# Notebook: an antibody Fv against a Providencia HTH domain-containing protein

The surface covered by the binder is a mixed one. At its center is the target's C-terminal tail, where M79, F80, L81, P82 and L83 form a greasy stretch just after the two lysines K77 and K78. Beside the tail lie a helix carrying I68, L71 and K72, and a strand region carrying E58, G59, R60, C63, Y64 and R65. Further out are R21, E26, S27, C32 and E36. The site therefore offers oily side chains, several positive charges and a few acidic spots.

The target was the HTH domain-containing protein from Providencia. The binder was an antibody Fv with two chains, VH and VL. Every verdict on binding below came from a computed prediction of the interface, and the structures were modelled too; nothing was measured. Residues are numbered sequentially along each chain.

Target: MLPTNRKYDRMAMRLSALITRLMAGESLVLSCLAQEFNVSERTLQRDLRERLAYLGVEGRQGCYRLPINTLKAYRDKKMFLPL

Starting design: VH: QVQLQQSGAELVRPGTSVKISCKASGYTLTDLKIGWVKQRPGHGLEWIGDIRLKSGSTNYNEKFKGKATLTADTSSSTAYMQLSSLTSEDSAVYFCATTENDELYWGQGTTLTVSS VL: DIQMTQSSSSFSVSLGDRTTITCKASEDIQDFLAWFQQKPGNAPRLLISGASTLRTGVPSRFSGSGSGKDYTLSITSLQTEDVATYYCQQYAYKPWTFGGGTKLEIK

Predicted starting complex, target first:
Amino acid sequence: MLPTNRKYDRMAMRLSALITRLMAGESLVLSCLAQEFNVSERTLQRDLRERLAYLGVEGRQGCYRLPINTLKAYRDKKMFLPL
Amino acid sequence: QVQLQQSGAELVRPGTSVKISCKASGYTLTDLKIGWVKQRPGHGLEWIGDIRLKSGSTNYNEKFKGKATLTADTSSSTAYMQLSSLTSEDSAVYFCATTENDELYWGQGTTLTVSS
Amino acid sequence: DIQMTQSSSSFSVSLGDRTTITCKASEDIQDFLAWFQQKPGNAPRLLISGASTLRTGVPSRFSGSGSGKDYTLSITSLQTEDVATYYCQQYAYKPWTFGGGTKLEIK
Repeated sequence: MLPTNRKYDRMAMRLSALITRLMAGESLVLSCLAQEFNVSERTLQRDLRERLAYLGVEGRQGCYRLPINTLKAYRDKKMFLPL
Repeated sequence: QVQLQQSGAELVRPGTSVKISCKASGYTLTDLKIGWVKQRPGHGLEWIGDIRLKSGSTNYNEKFKGKATLTADTSSSTAYMQLSSLTSEDSAVYFCATTENDELYWGQGTTLTVSS
Repeated sequence: DIQMTQSSSSFSVSLGDRTTITCKASEDIQDFLAWFQQKPGNAPRLLISGASTLRTGVPSRFSGSGSGKDYTLSITSLQTEDVATYYCQQYAYKPWTFGGGTKLEIK
């Protein structure tokens, strides 16, 4: 992906990364993502709870993931591995 | 098929630092995630953290912040873990691990002995 | 952090017998639970993921069950090659945490 300085392009790239990781079964840590994307944790909470609300992301102690039943609806559960 | 090759065993003194490598090969993902696990003799397993080889994105177990620093060299497909201010509690076998195509792959382990 | 407790640190079982190993999480981990087998000098081997999904190449005498906070690894018709230490691990929420391990020995 080409780098960009435009606000909308940065948001699109960030949202794409979040979706890709969530669909892979990852547990997302807000503090680490805030550092990675150079945005506030509040911005990431808005991403997950508002912009991506249709995914039904669940959060606990700054960690967010798709619930197991949501992941099963999209993919074979054999594909969701530890580590 | 993915292979993870770790650097060799280390014997070091307390208070020093060591850097353990994990070289990945045979993977197809663009941004492979490498996890690190500590195993002390008789004490089970502890997750240290993980790092993505291309983006460099890290996650740390809070217990290991300040002890472990994860870095990556994208061009050599190698993840590194630096352990600082070594004590006898850091003597352990350290494994790297990754997932691709519904399979989990492990490095062979790196034994670290911290001896005064 | 989510604590993972394996109540038994070791036990001895006769060849051909059935045994179970339990793992209790301090919080609901929504079936994001793995079972590993480890023999001395080797990396852990993933047996079961998603609480009950048997991994490719793992003998069918291994099975996993449970939900919420309580999970079980079952081994039927125990074989000599099943002598190992067994660990559970949760991967619902970081940091990932492991049980203390259960060492299985043959009488």

In the starting model, VL supplied most of the contacts to the tail and strands, while VH reached R21, E26, C32, E36 and the end of the tail. Each candidate was compared with the template, meaning the best design so far.

## Trial 1: VH N to F at position 59, VL Y to W at position 93

This candidate paired two mutations, N to F at position 59 in CDR-H2 and Y to W at position 93 in CDR-L3. It came out behind in the prediction, and the starting design stayed the template. VH N59 had rested against the target's C32, and VL Y93 had lain against R60, C63 and R65. Neither new side chain was placed with confidence, so no replacement contacts can be read. Both are larger than what they replaced, and crowding is a possible reason, but the pair cannot be separated.

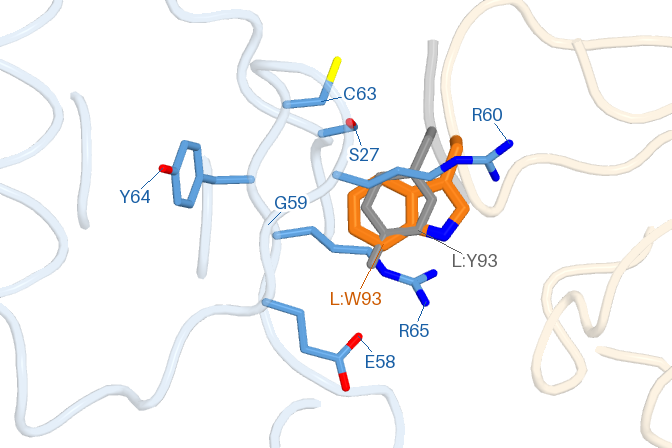
VL Y93W, with the old side chain in gray, the new one in orange and target residues including R60, C63 and R65 in blue. The close-ups each come from a single predicted structure, whose polar contacts are dashed; some don't hold up in repeat predictions, and the text doesn't count them.

## Trial 2: VL Y to A at position 91

Here Y91 in CDR-L3 was cut back to alanine. The modelled interface deteriorated, and the template was kept. The tyrosine had covered F80, L81 and P82 of the target's tail, and its side chain had hydrogen-bonded to the backbone of F80. Alanine has neither a ring nor a polar group, so the likely cost was the loss of both kinds of contact. The model gave no reliable placement for the new residue.

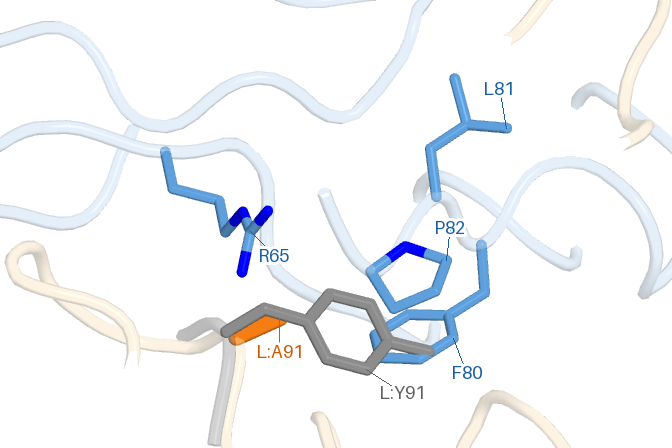
VL Y91A, drawn with target residues R65, F80, L81 and P82.

## Trial 3: VL F to W at position 32

The mutation exchanged one aromatic for a bulkier one in CDR-L1. It was computed to be unfavorable, so the template did not change. F32 had nestled against the target's R65, I68 and L71, where the strand meets the helix. The tryptophan could not be positioned confidently. Its extra size may have been too much for this spot, though the model shows no specific clash to prove it.

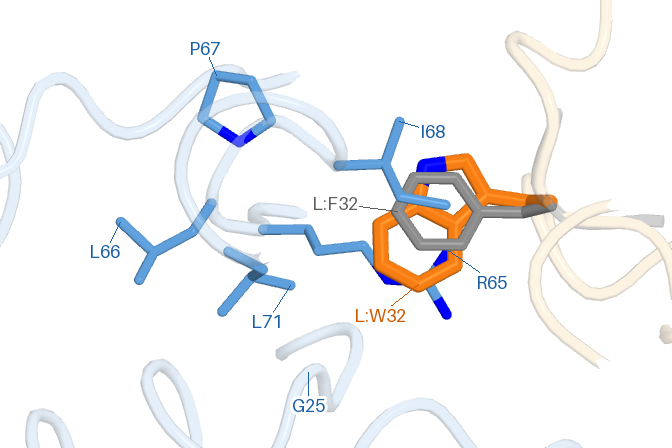
VL F32W, drawn with target residues including R65, I68 and L71.

## Trial 4: VL T to Y at position 53, VL W to I at position 96

This candidate carried T to Y at position 53 in CDR-L2 and W to I at position 96 in CDR-L3. The modelled interface improved, and the candidate became the template. T53 had touched only K78; Y53 lay along both K77 and K78. At position 96, isoleucine kept the contact with L83 but gave up the one with S27. Nearby, VL K94 gained a salt bridge with the target's E26 and a backbone hydrogen bond to S27. The larger tyrosine surface is a plausible contributor, but the two mutations were never tested apart.

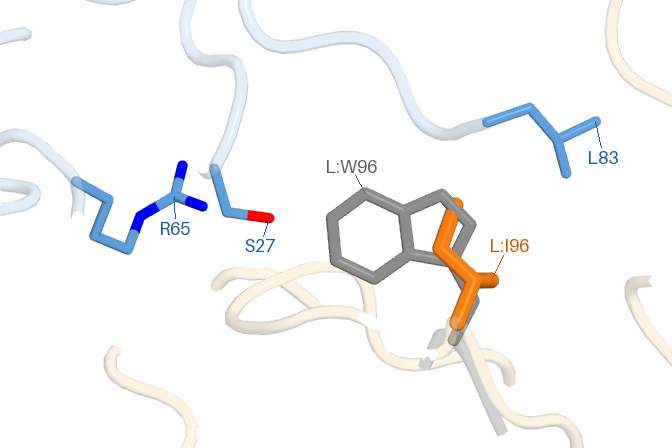
VL W96I, drawn with target residues S27, R65 and L83.

## Trial 5: VL Y to K at position 93

A lysine replaced the tyrosine at position 93 in CDR-L3. The candidate fell far behind in the prediction and was dropped. The tyrosine had been packed among R60, C63 and R65. A positive side chain beside two arginines would be expected to meet repulsion, which is the probable reason for so large a loss. No trustworthy position was found for the lysine.

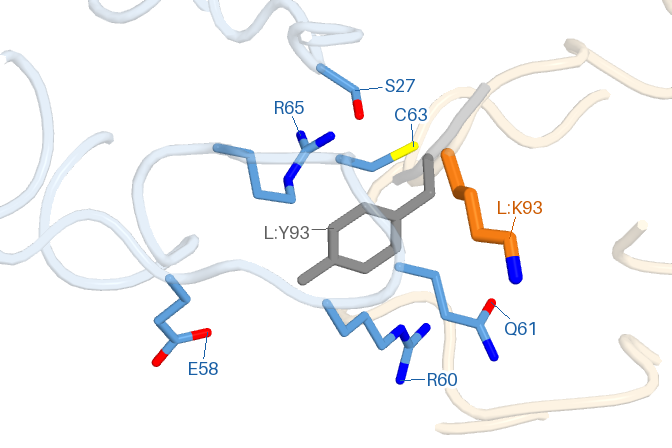
VL Y93K, drawn with target residues including R60, C63 and R65.

## Trial 6: VL D to Y at position 31

In CDR-L1, an acidic residue gave way to an aromatic one. The prediction turned against it, and the template stood. D31 had sat at the edge of the interface with only slight contact to the target's K72; Y31 made an equally slight contact with I68. Elsewhere, VH D102 gained a hydrogen bond to the backbone of M79, which did not rescue the candidate. Removing a negative charge near a lysine may have been the cost.

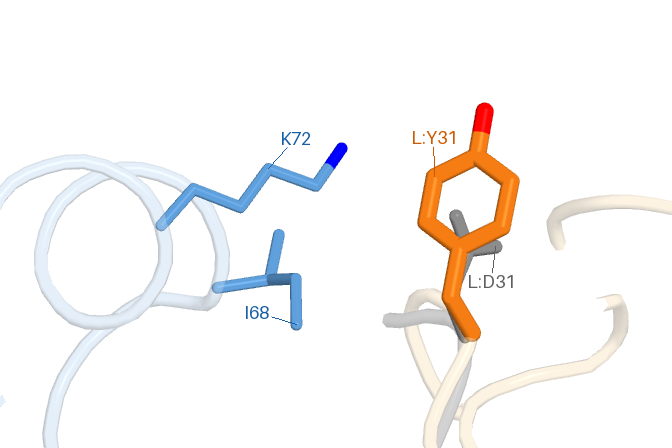
VL D31Y, drawn with target residues I68 and K72.

## Trial 7: VL A to S at position 92

The mutation added a single hydroxyl in CDR-L3. It was computed to be favorable, and the candidate became the template. Both residues used their backbone to hydrogen-bond to the target's R65, but the serine side chain added another hydrogen bond to that arginine. That suits a small polar group and is the simplest explanation. On VH, K33 also came to rest against E26, while D50 moved close to the same glutamate, an awkward pairing of like charges.

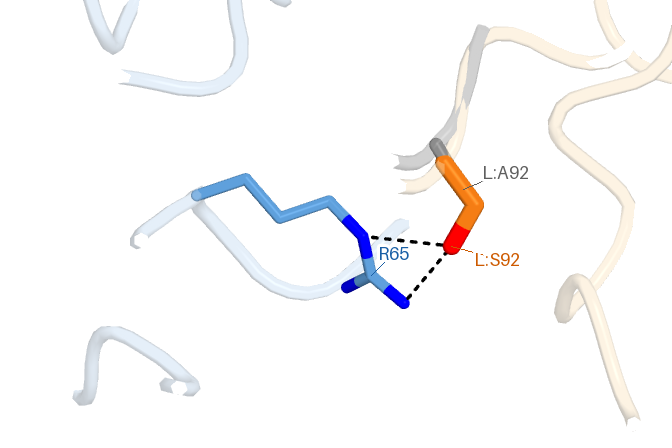
VL A92S, drawn with target residue R65.

## Trial 8: VL Y to H at position 53, VL Y to H at position 91

Two tyrosines became histidines, one in CDR-L2 and one in CDR-L3. The prediction hardly moved, so the template was retained. H53 still touched K77 and K78 and added a hydrogen bond to the backbone of K77. H91 kept F80 and P82 but let go of L81. VL D31 also formed a salt bridge with K72. Histidine is smaller than tyrosine yet still aromatic and polar, which may be why so little changed overall.

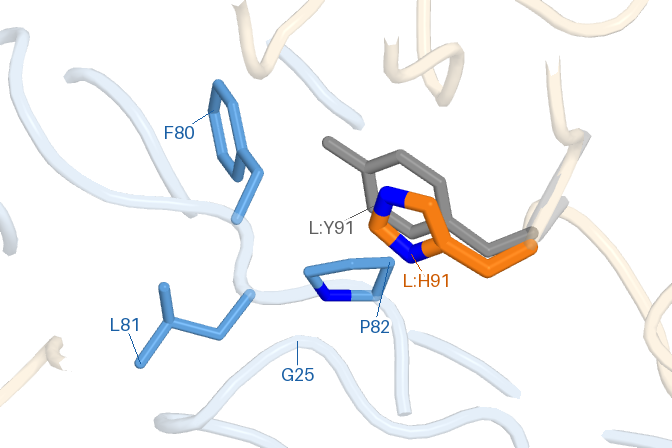
VL Y91H, drawn with target residues G25, F80, L81 and P82.

## Trial 9: VL R to Y at position 55

In CDR-L2, arginine was replaced by tyrosine. The candidate came out ahead and became the template. The contacts alone do not explain this: R55 had hydrogen-bonded to the backbone of F80 and lain against L81, whereas Y55 settled on nothing in particular. One possible reason is charge, since the arginine sat near a tail that already carries K77 and K78.

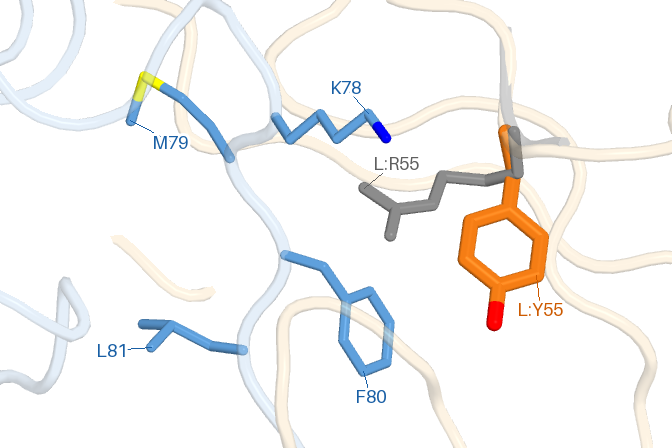
VL R55Y, drawn with target residues K78, M79, F80 and L81.

## Trial 10: VL D to E at position 31, VL Y to L at position 93

This candidate joined D to E at position 31 with Y to L at position 93. The modelled interface deteriorated, and the template was kept. E31 held its contact with I68 and gained a salt bridge with K72. L93, however, kept only R60 and C63, losing G59, Y64 and R65, and the side-chain hydrogen bond from VL S92 to R65 also vanished. The narrower coverage by leucine is the likelier weakness, but the pairing leaves this open.

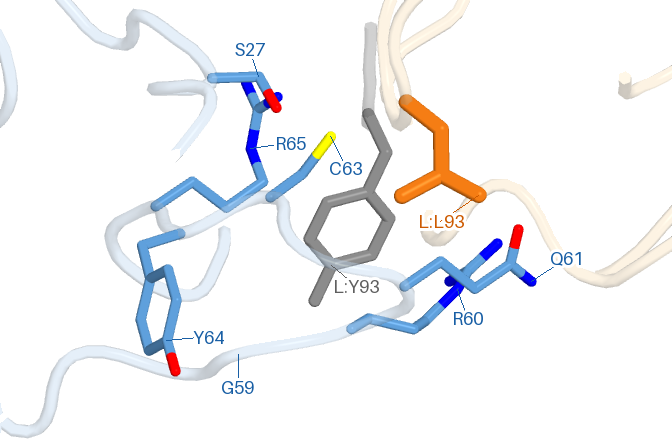
VL Y93L, drawn with target residues including R60, C63, Y64 and R65.

## Trial 11: VL Y to H at position 91

The CDR-L3 histidine was now tried alone. The outcome was level with the template, which stayed in place. Y91 had been touching L81 in this template, while H91 lay against F80 and P82. One set of tail contacts was traded for another, and an aromatic ring remained in either case.

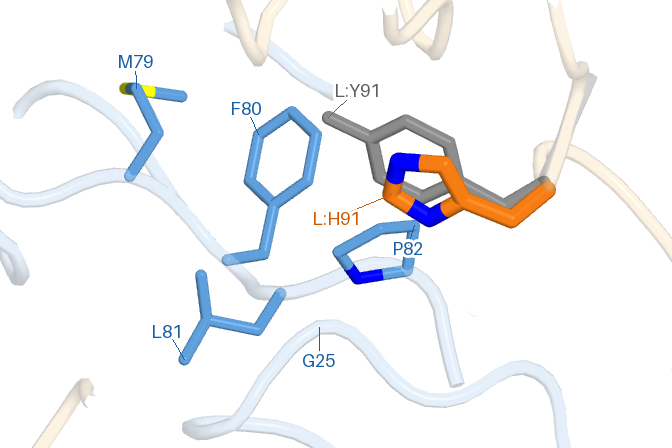
VL Y91H, drawn with target residues including F80, L81 and P82.

## Trial 12: VH K to N at position 33, VH T to M at position 98, VH L to Q at position 104, VL Q to F at position 89

Four mutations arrived together, three on VH and one on VL. The candidate was computed to be strongly unfavorable and was not carried forward. K33 had held a salt bridge with the target's E26; N33 only grazed E26 and L83. M98 and Q104 made equally marginal contacts at the end of the tail, although F89 did gain P82. Losing the charge pair with E26 is a reasonable suspect, but no single mutation can be blamed.

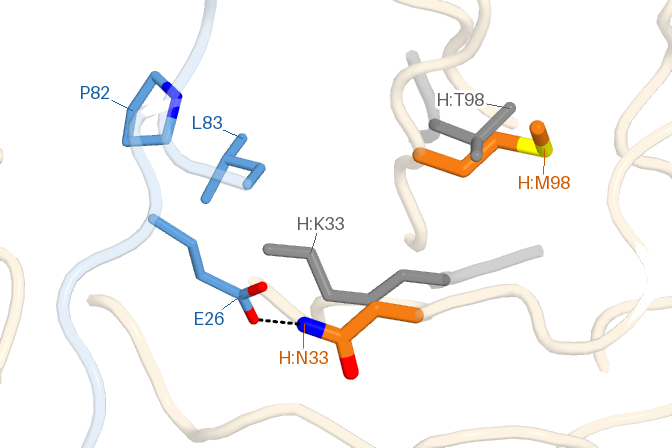
VH K33N and VH T98M, drawn with target residues E26, P82 and L83.

## Trial 13: VL Y to T at position 53, VL Y to I at position 93

Both mutations removed a tyrosine, one from CDR-L2 and one from CDR-L3. The modelled interface deteriorated sharply, and the template survived. Y53 had touched K72 and K77; T53 touched M79 instead. I93 kept R60 and picked up Q61, but lost G59, C63, Y64 and R65. VH K33 also lost its packing against E26. Two aromatic surfaces disappeared at once, which probably mattered, though their shares are unknown.

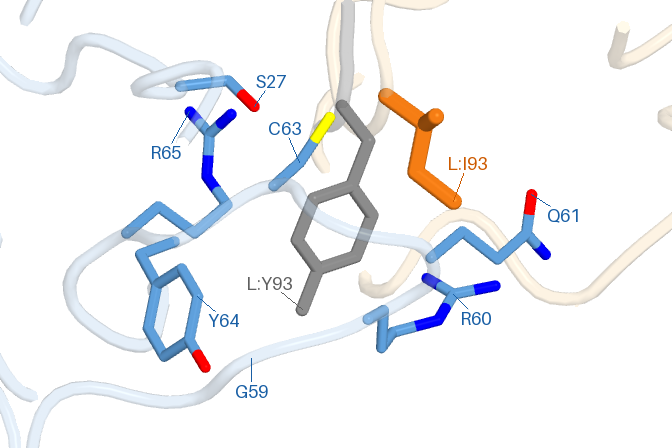
VL Y93I, drawn with target residues including R60, Q61, C63 and R65.

## Trial 14: VL Q to T at position 30, VL A to Y at position 34, VL Y to H at position 91, VL S to T at position 92

This candidate changed two CDR-L1 and two CDR-L3 residues. It came out ahead in the prediction and became the template. Y34 filled a place where alanine had made no steady contact, lying against F80 and P82 and hydrogen-bonding to the backbone of F80. H91 now touched E26 and hydrogen-bonded to S27 and to the backbone of L81. T92 kept its backbone bond to R65 but lost the side-chain one, and T30 remained marginal. VH E103 gained a salt bridge with K77. The new tyrosine offers the clearest added surface, but the credit belongs to the group.

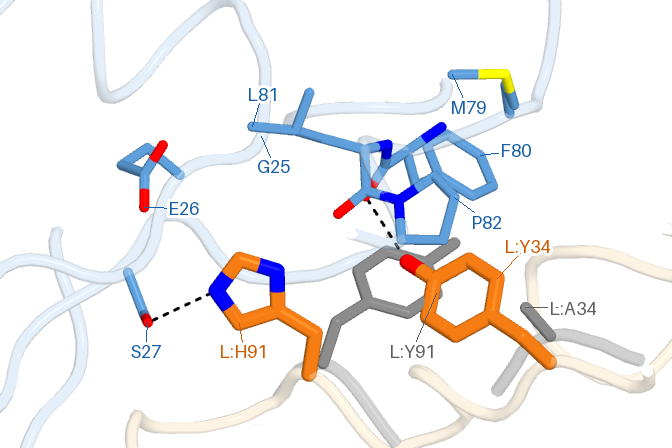
VL Y91H and VL A34Y, drawn with target residues including E26, S27, F80, L81 and P82.

## Trial 15: VL Y to Q at position 93

The CDR-L3 tyrosine was exchanged for glutamine. The prediction was essentially unchanged, and the template was kept. Y93 had spread over G59, R60, C63, Y64 and R65; Q93 touched C63 and hydrogen-bonded to R60. That polar contact may have offset the lost aromatic surface. The backbone bond from T92 to R65 was also lost, while H91 gained a bond to the backbone of P82.

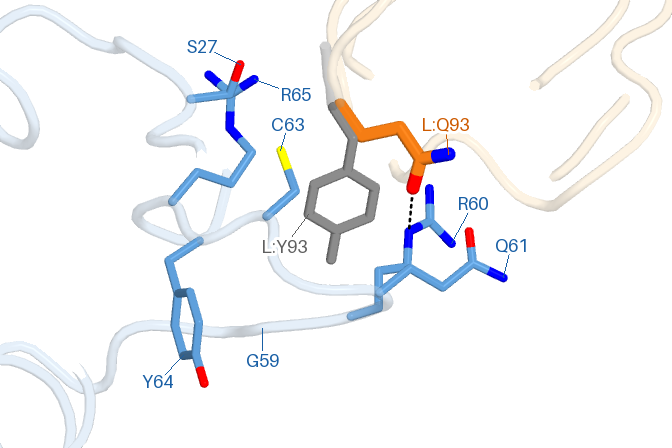
VL Y93Q, drawn with target residues including R60, C63, Y64 and R65.

## The best design

The candidate from trial 14 finished as the overall best, predicted to be far better than the starting design.

Final design: VH: QVQLQQSGAELVRPGTSVKISCKASGYTLTDLKIGWVKQRPGHGLEWIGDIRLKSGSTNYNEKFKGKATLTADTSSSTAYMQLSSLTSEDSAVYFCATTENDELYWGQGTTLTVSS VL: DIQMTQSSSSFSVSLGDRTTITCKASEDITDFLYWFQQKPGNAPRLLISGASYLYTGVPSRFSGSGSGKDYTLSITSLQTEDVATYYCQQHTYKPITFGGGTKLEIK

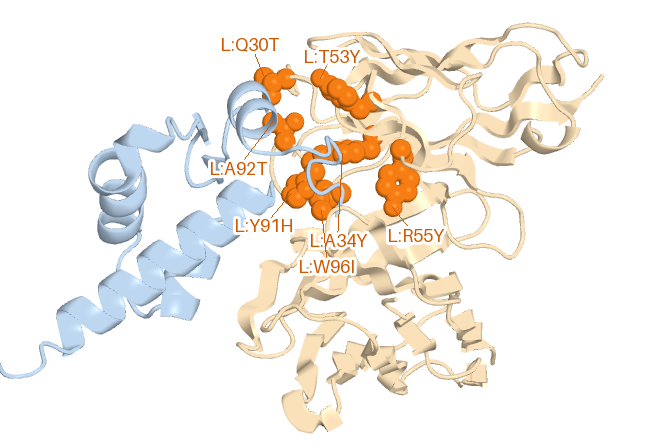
The whole final complex, with the target in pale blue, the binder in pale orange and the side chains that differ from the start as orange spheres.

## What this target wants from a binder

The predictions favored aromatic side chains with some polar character against the oily tail. At VL position 91, alanine was worse, while histidine matched tyrosine when tested alone. Tyrosines at VL 34 and 53 belonged to improved candidates, but each arrived with other mutations. At VL 32, phenylalanine was preferred to the larger tryptophan.

Beside R60 and R65, VL 93 favored tyrosine, with glutamine a near equal. Lysine there is best avoided. Tryptophan, leucine and isoleucine also appeared in losing candidates, always with a second mutation, so the case against them is weaker. At VL 92, serine was favored over alanine; threonine was acceptable within a winning group.

Charge deserves care. The predictions favored tyrosine over arginine at VL 55, near the tail lysines, and aspartate over tyrosine at VL 31, near K72. In the final model, VH K33 and R52 and VL K94 all paired with E26, while VH D102 and E103 paired with R75 and K77. Positive side chains thus look suited to E26, and negative ones to the lysines and arginines, although the VH pairings were never tested one at a time.